Nanobody changes at a helical surface of a Nitrospirota acyl carrier protein

The binder covers a mostly helical surface of an acyl carrier protein from Nitrospirota, where hydrophobic side chains lie beside acidic residues and a short loop. All structures and binding effects described here come from computation, and none has been measured.

Target sequence: MTDRAITSKIIHALADYLKLDAASITESHHLRDDLGLDSVAVIELLFEIEERFKIQIPDQDLPGLSTVGSVAAYVQQRLAPTKPAPSHKPKKSAPTSKKKKKR

Starting nanobody, numbered sequentially along its chain: EVQLVESGGGVVQPGRSLRLSCAASGFFFAYYGMHWVRQAPGKGLEWIGNIWYNGITNYNPSLKSLVTISRDDSTNTLYLQMNSLRAEDTAIYYCARDEDWRGSGGDLAYWGKGTLVTVSS

In silico complex, binder last:
Amino acid sequence: MTDRAITSKIIHALADYLKLDAASITESHHLRDDLGLDSVAVIELLFEIEERFKIQIPDQDLPGLSTVGSVAAYVQQRLAPTKPAPSHKPKKSAPTSKKKKKR
Amino acid sequence: EVQLVESGGGVVQPGRSLRLSCAASGFFFAYYGMHWVRQAPGKGLEWIGNIWYNGITNYNPSLKSLVTISRDDSTNTLYLQMNSLRAEDTAIYYCARDEDWRGSGGDLAYWGKGTLVTVSS
């Protein structure tokens, strides 16, 4: 998958979610400050990225995912030789009832 | 450093209500599922419930009618409202965070020190 194709997919996913014209979104746009994503929208985008690109985003990588371009660059980096990744996560309304224990 | 600090515990009479707070710092609180767990004297841990990043809650069926979990992402604070307290609700109450932002493992990696609630006449 080319770098341009990855960036285009991310821009179109954002445009669909935000109900914006894809042409109005650029790589320099900050997800929160320029595109107005709240925390719920950011998490939903991260789930979509994992599903589309078959990757798992670990906690330590979250701080670097602040702009459209940084997300695109991250995905490009992660699509080098890959491991199988579980990408299906609970939906917004899916409950979890598992017992939790102190470690 | 992830920190969770519970407060609001104390001695309370049976039949009363109590709201516990959990102040969170050192991580993006709004992105994580958060949980309440309690431990009565001499007993194991009992999961009370959780709240996801989007506000959806799940409860231990045995406690569902007695408790409400909420969160305030603007103040990084998790809440537990408990109603109609009984002596068997005497316990140390802990808040805990999921291991990762997905909540996928079912493991609670980070815990507070707990706050003691004693229900006594």
């Amino acid at each position: 998958m080319t770098d341009r194709a990855i960036t285009s997919k991310i821009i179109h996913a954002l445009a669909d979610y935000l109900k914006l014209d894809a042409a109005s979104i650029t790589e320099s746009h900050h997800l929160r400050d320029d595109l107005g994503l709240d925390s719920v929208a950011v998490i939903e985008l991260l789930f979509e990225i994992e599903e589309r690109f078959k990757i798992q985003i670990p906690d330590q990588d979250l701080p670097g995912l602040s702009t459209v371009g940084s997300v695109a660059a991250y995905v490009q980096q992660r699509l080098a030789p890959t491991k199988p990744a579980p990408s299906h996560k609970p939906k917004k309304s899916a409950p979890t009832s598992k017992k939790k224990k102190k470690r | 450093e992830v920190q969770l600090v519970e407060s609001g515990g104390g001695v309370v009479q049976p039949g009363r209500s109590l709201r516990l707070s959990c102040a969170a710092s050192g991580f993006f609180f709004a992105y994580y599922g958060m949980h309440w767990v309690r431990q009565a004297p001499g007993k194991g841990l009992e999961w009370i419930g959780n709240i996801w990043y989007n506000g959806i809650t799940n409860y231990n069926p045995s406690l569902k009618s007695l408790v409400t979990i909420s969160r305030d992402d603007s103040t990084n604070t998790l809440y537990l409202q408990m109603n109609s307290l009984r002596a068997e609700d005497t316990a140390i109450y802990y808040c805990a965070r999921d291991e990762d932002w997905r909540g996928s493992g079912g493991d609670l990696a980070y815990w507070g020190k707990g706050t003691l609630v004693t229900v006594s006449s």

Initially, the binder's CDR1 meets the target around S39 and P63, CDR2 lies near target V40, and CDR3 reaches target F47, E50 and D59. This design is the first baseline.

F28M with L108I is a probable improvement in predicted binding. In CDR1, F28 rests on target P63, whereas methionine reaches both L62 and P63, perhaps because its flexible chain follows the surface more closely. CDR3 position 108 loses a marginal contact with target K100, and binder Y31 leaves target S39 as the pose shifts. Both changes are kept, their separate effects unknown.

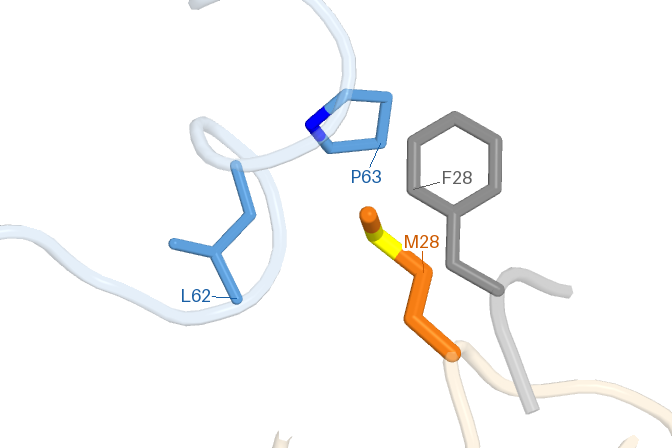
F28M beside target L62 and P63, with the old side chain gray, the new one orange and target residues blue. These views use one predicted model apiece and draw its polar contacts as dashes; the text follows the consensus of the predictions, so the two can differ.

W52R and D107E, placed in the baseline, shift modelled binding favorably. Neither CDR2 position 52 nor CDR3 position 107 holds a steady target contact before or after. Binder Y31 regains target S39 in an adjusted pose, but the contacts otherwise leave the gain unexplained. Both changes carry forward.

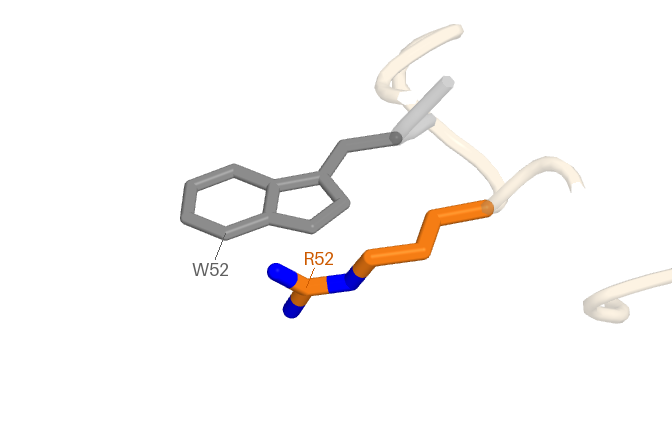
W52R, with no target residue near enough to be drawn.

W101Y with Y110E appears strongly detrimental to predicted binding. In CDR3, W101 lies against target I43, L46, F47, E50, D59 and L62, with hydrogen bonds to the I57 backbone and from its own backbone to D59. Tyrosine keeps the I57 bond and adds one to E50, but loses L46 and the D59 bond. Its smaller ring may fill the site poorly, although Y110E, which has no steady target contact, could contribute.

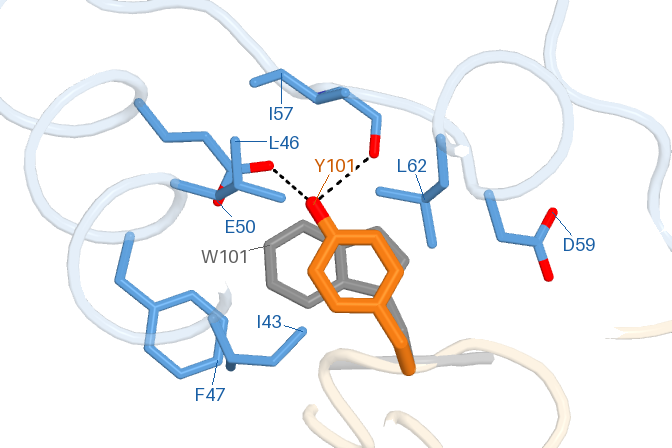
W101Y among target I43, L46, F47, E50, I57, D59 and L62.

With I56T, W101R and E107D, computed affinity falls sharply. Binder R101 forms salt bridges with target E50 and D59 but gives up I43 and L46, and CDR1 also loses packing. Binder positions 56 and 107 make no lasting contact, suggesting that charge pairing cannot replace tryptophan's broad nonpolar face.

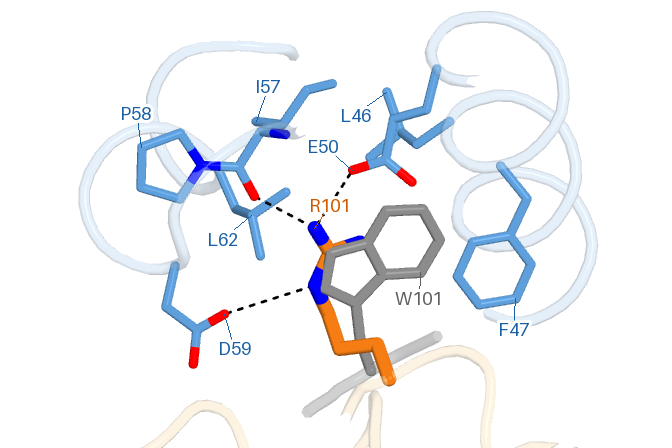
W101R among target L46, F47, E50, D59 and L62.

Comparing N50D, W101F and G106D with the baseline gives the baseline the predicted advantage. Binder F101 retains target I43, F47 and L62, but loses L46 and E50, and its ring cannot donate a hydrogen bond to I57. The new aspartates only graze lysines in the target's tail. The milder loss may mean that phenylalanine partly substitutes for tryptophan, though the accompanying changes differ.

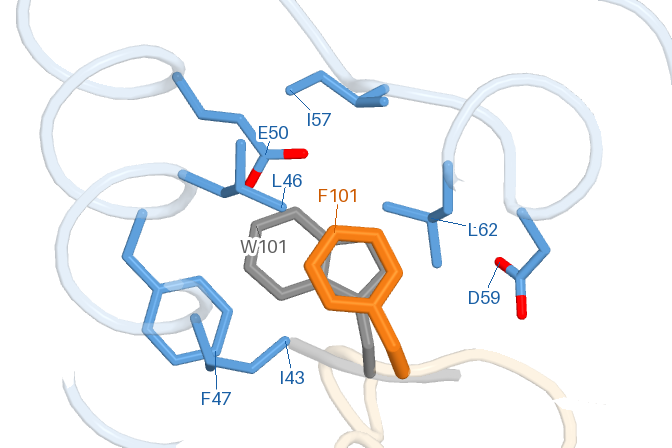
W101F among target I43, L46, F47, I57 and L62.

The N54G and S104L changes greatly hurt predicted binding. In the baseline, CDR2 residue N54 sits against target V40, while CDR3 residue S104 has no stable partner. The variant cannot be placed reliably on the target, so its contacts offer no explanation.

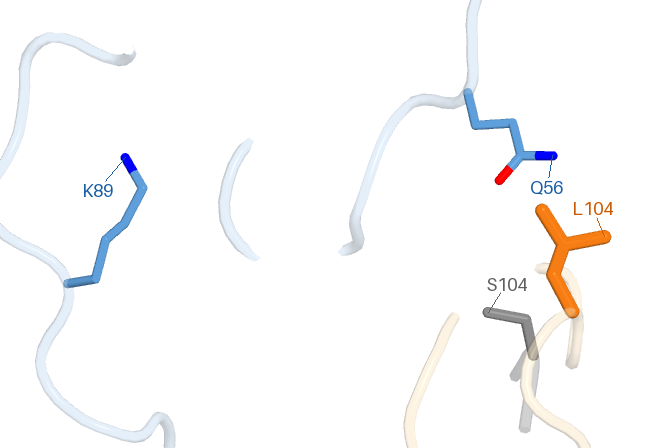
S104L near target Q56 and K89.

Y53V with S104L is a probable large impairment in modelled binding. Baseline Y53, in CDR2, covers target V40, I43, E44 and F47 and hydrogen-bonds to E44. Again no dependable pose emerges. S104L is common to this design and the previous one, but each also alters a contacting residue.

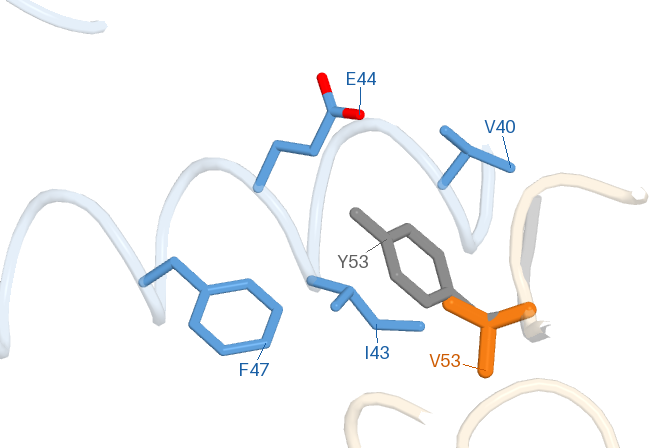
Y53V overlaid on the earlier pose, with target V40, I43, E44 and F47.

Y53V, N54G and E99K, introduced together, shift predicted binding favorably. Binder V53 trades the tyrosine's wider contacts for a fit against target S39 and V40, which G54 only brushes. In CDR3, position 99 stays at the edge of target D59, where lysine may relieve repulsion between acids. All three changes enter the baseline. The result implicates S104L in the two preceding losses, although compensation among these three changes remains possible.

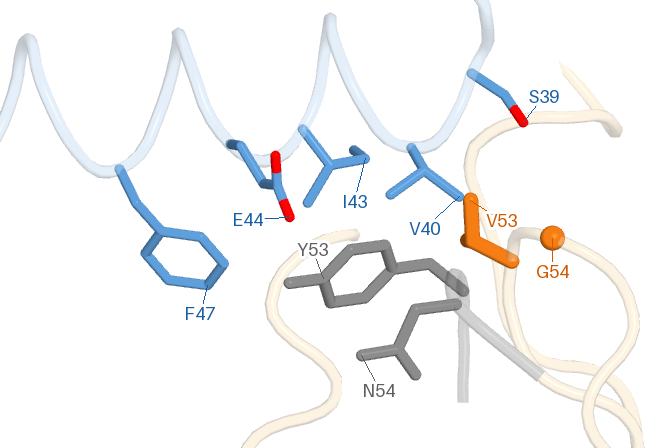
Y53V and N54G beside target S39, V40, I43, E44 and F47.

M28Q, A30G and G54N appear highly detrimental to computed binding. Binder Q28 retains only faint contact with target L62 and P63, consistent with a polar amide suiting this hydrophobic spot poorly. Binder positions 30 and 54 remain peripheral, but exchanging glycines could alter loop shape, so the cause is not isolated.

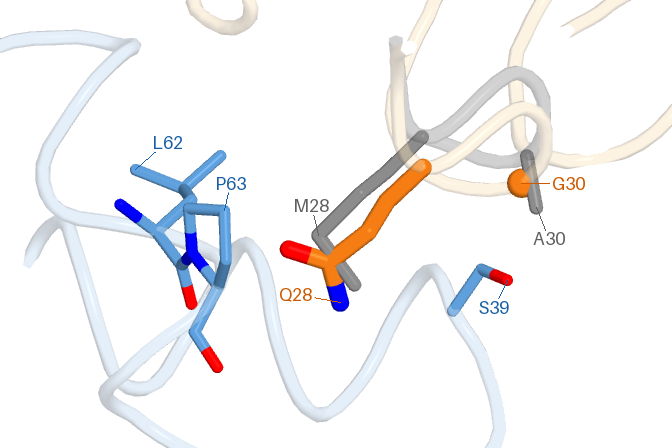
M28Q and A30G with target S39, L62 and P63.

When the binder takes Y31K and R102E, expected affinity falls steeply, and its placement becomes uncertain. Baseline Y31, in CDR1, covers target S39, V42, I43 and L62. In CDR3, R102 rests on target F47, forms a salt bridge with E50 and hydrogen-bonds to the I57 backbone. Charge on a largely nonpolar patch and an acid facing E50 are both plausible liabilities.

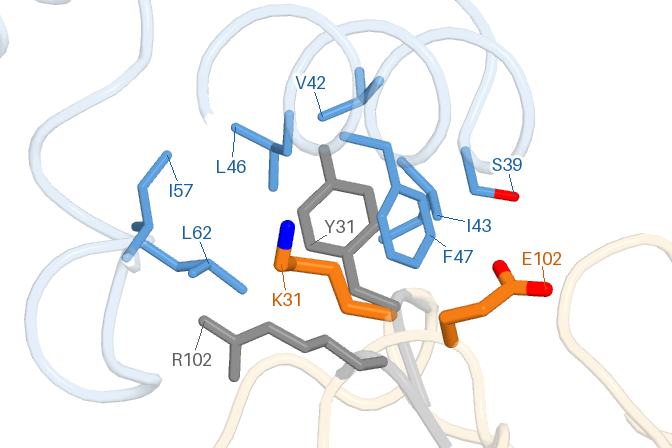
Y31K and R102E overlaid on the earlier pose, with target S39, V42, I43, F47, I57 and L62.

Against Y32L, G54K and D100N, the baseline holds a large predicted advantage. Leucine cannot make the hydrogen bond that CDR1 residue Y32 forms with target D59, which may matter more than the slight contacts of binder G54 and D100. With no trustworthy pose for the variant, this remains an inference.

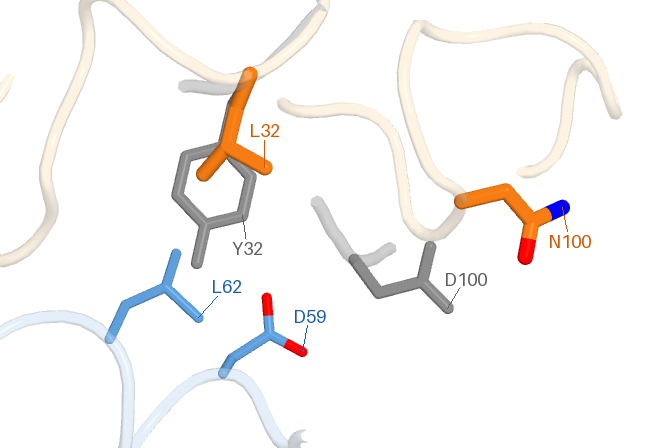
Y32L and D100N overlaid on the earlier pose, with target D59 and L62.

The M28Q, Y32V and R102Y changes severely hurt modelled binding and leave the complex poorly defined. They replace the side chains that pack against target L62 and P63, hydrogen-bond to D59 and pair with E50, respectively. Any of these could account for the loss.

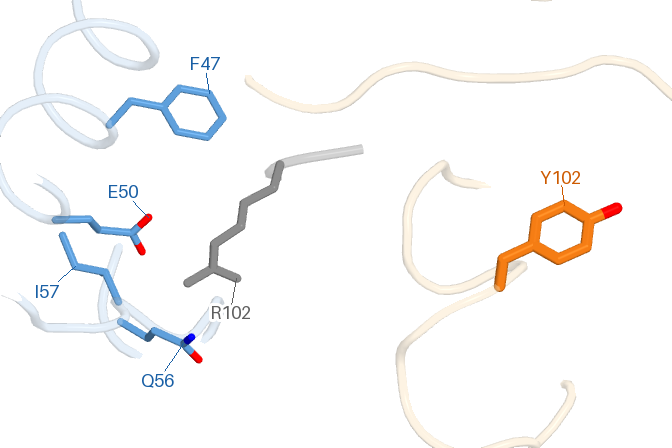
R102Y overlaid on the earlier pose, with target F47, E50, Q56 and I57.

Y31D, D100I and W101D amount to a probable major impairment in predicted binding. No reliable pose results. Binder D100 only skims target D59, so the likelier cause is replacing two well-packed aromatics with small acids on a hydrophobic, already acidic surface.

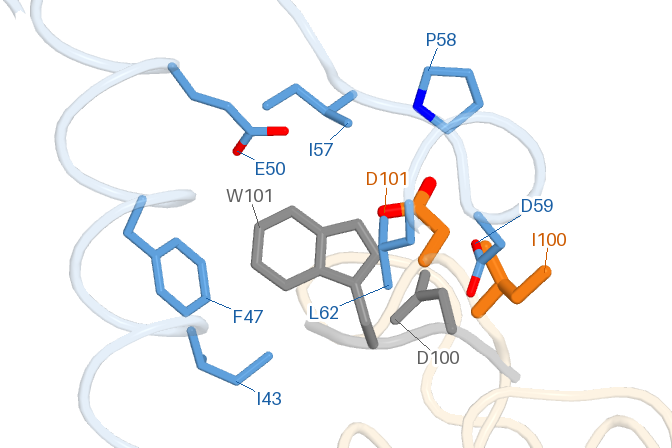
W101D and D100I overlaid on the earlier pose, with target I43, F47, E50, D59 and L62.

Y31L and W101R, placed in the baseline, shift computed binding very unfavorably. The new contacts cannot be assigned with confidence. Leucine preserves nonpolar character at binder position 31, while arginine again removes the ring that spans target I43, L46 and F47.

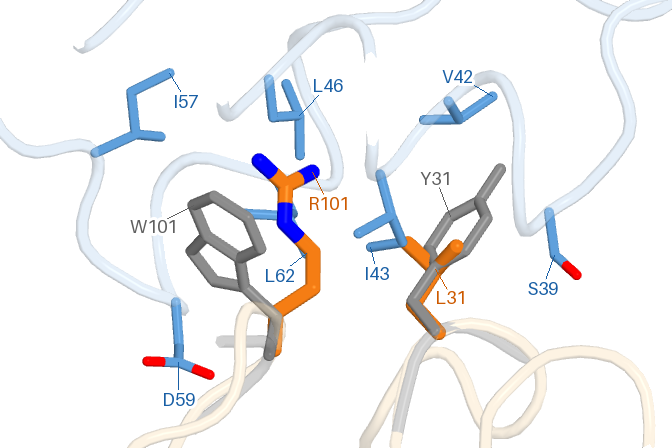
W101R and Y31L overlaid on the earlier pose, with target V42, I43, L46, D59 and L62.

M28V with Y31L appears inconsequential for predicted binding, and the baseline stays. Despite a shifted pose, binder V28 still meets target L62 and P63, and L31 keeps the tyrosine's partners S39, V42, I43 and L62. Aliphatic side chains seem adequate at both positions, which points to W101R as the main liability in the previous design.

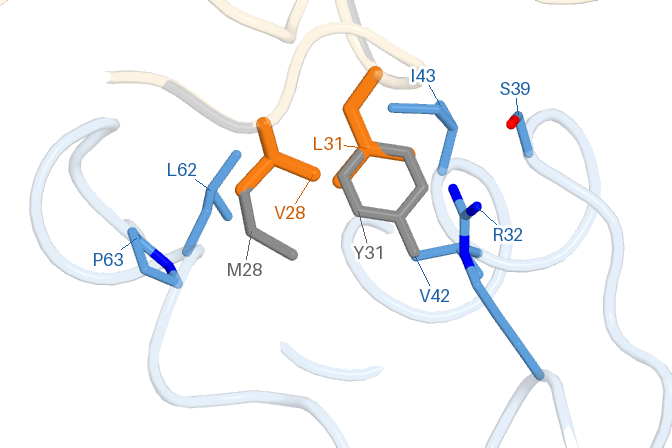
Y31L and M28V, with the old binder overlaid on the new pose, beside target S39, V42, I43, L62 and P63.

With Y31F, R97S and K99F, expected affinity drops markedly. Binder F31 keeps most of its packing, exchanging target L62 for R32. The other changes remove two positive CDR3 charges at the margin of target D59, and binder D100 now lies close to that acid. The resulting repulsion may explain the loss, though no change is tested alone.

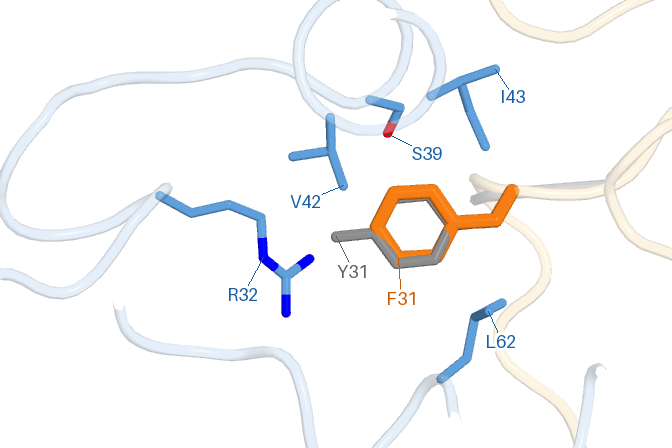
Y31F with target R32, S39, V42, I43 and L62.

The best design overall carries F28M, W52R, Y53V, N54G, E99K, D107E and L108I. It is predicted to bind far better than the starting nanobody, with a confidently modelled interface.

Final sequence: EVQLVESGGGVVQPGRSLRLSCAASGFMFAYYGMHWVRQAPGKGLEWIGNIRVGGITNYNPSLKSLVTISRDDSTNTLYLQMNSLRAEDTAIYYCARDKDWRGSGGEIAYWGKGTLVTVSS

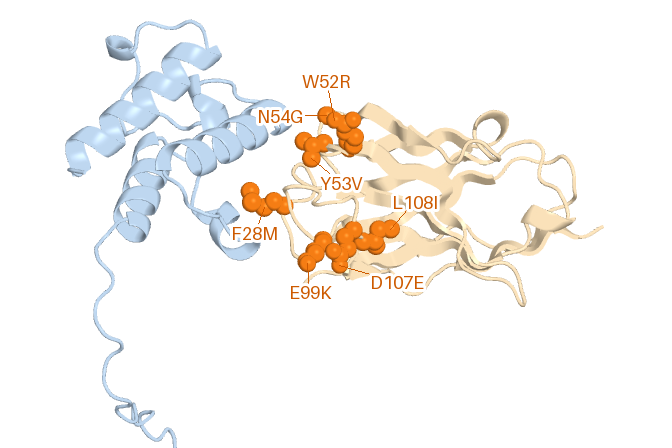
The final complex, with the target pale blue, the binder pale orange and side chains that differ from the start as orange spheres.

The predictions favor a binder built around W101, whose ring spans the target's hydrophobic patch and hydrogen-bonds to the I57 backbone. Around it, they favor methionine or valine at binder position 28 against target L62 and P63, and tyrosine or leucine at 31 against target V42 and I43. Binder V53, introduced with G54 and K99, suits target S39 and V40. At the acidic rim, the favored designs keep binder R102 paired with target E50, binder Y32 bonded to target D59, and positive charge near that aspartate. Although the evidence comes from combined changes, the predictions argue against smaller or charged residues at binder position 101, glutamine at 28, charge at 31, leucine at 104, and acids left uncompensated opposite target E50 or D59.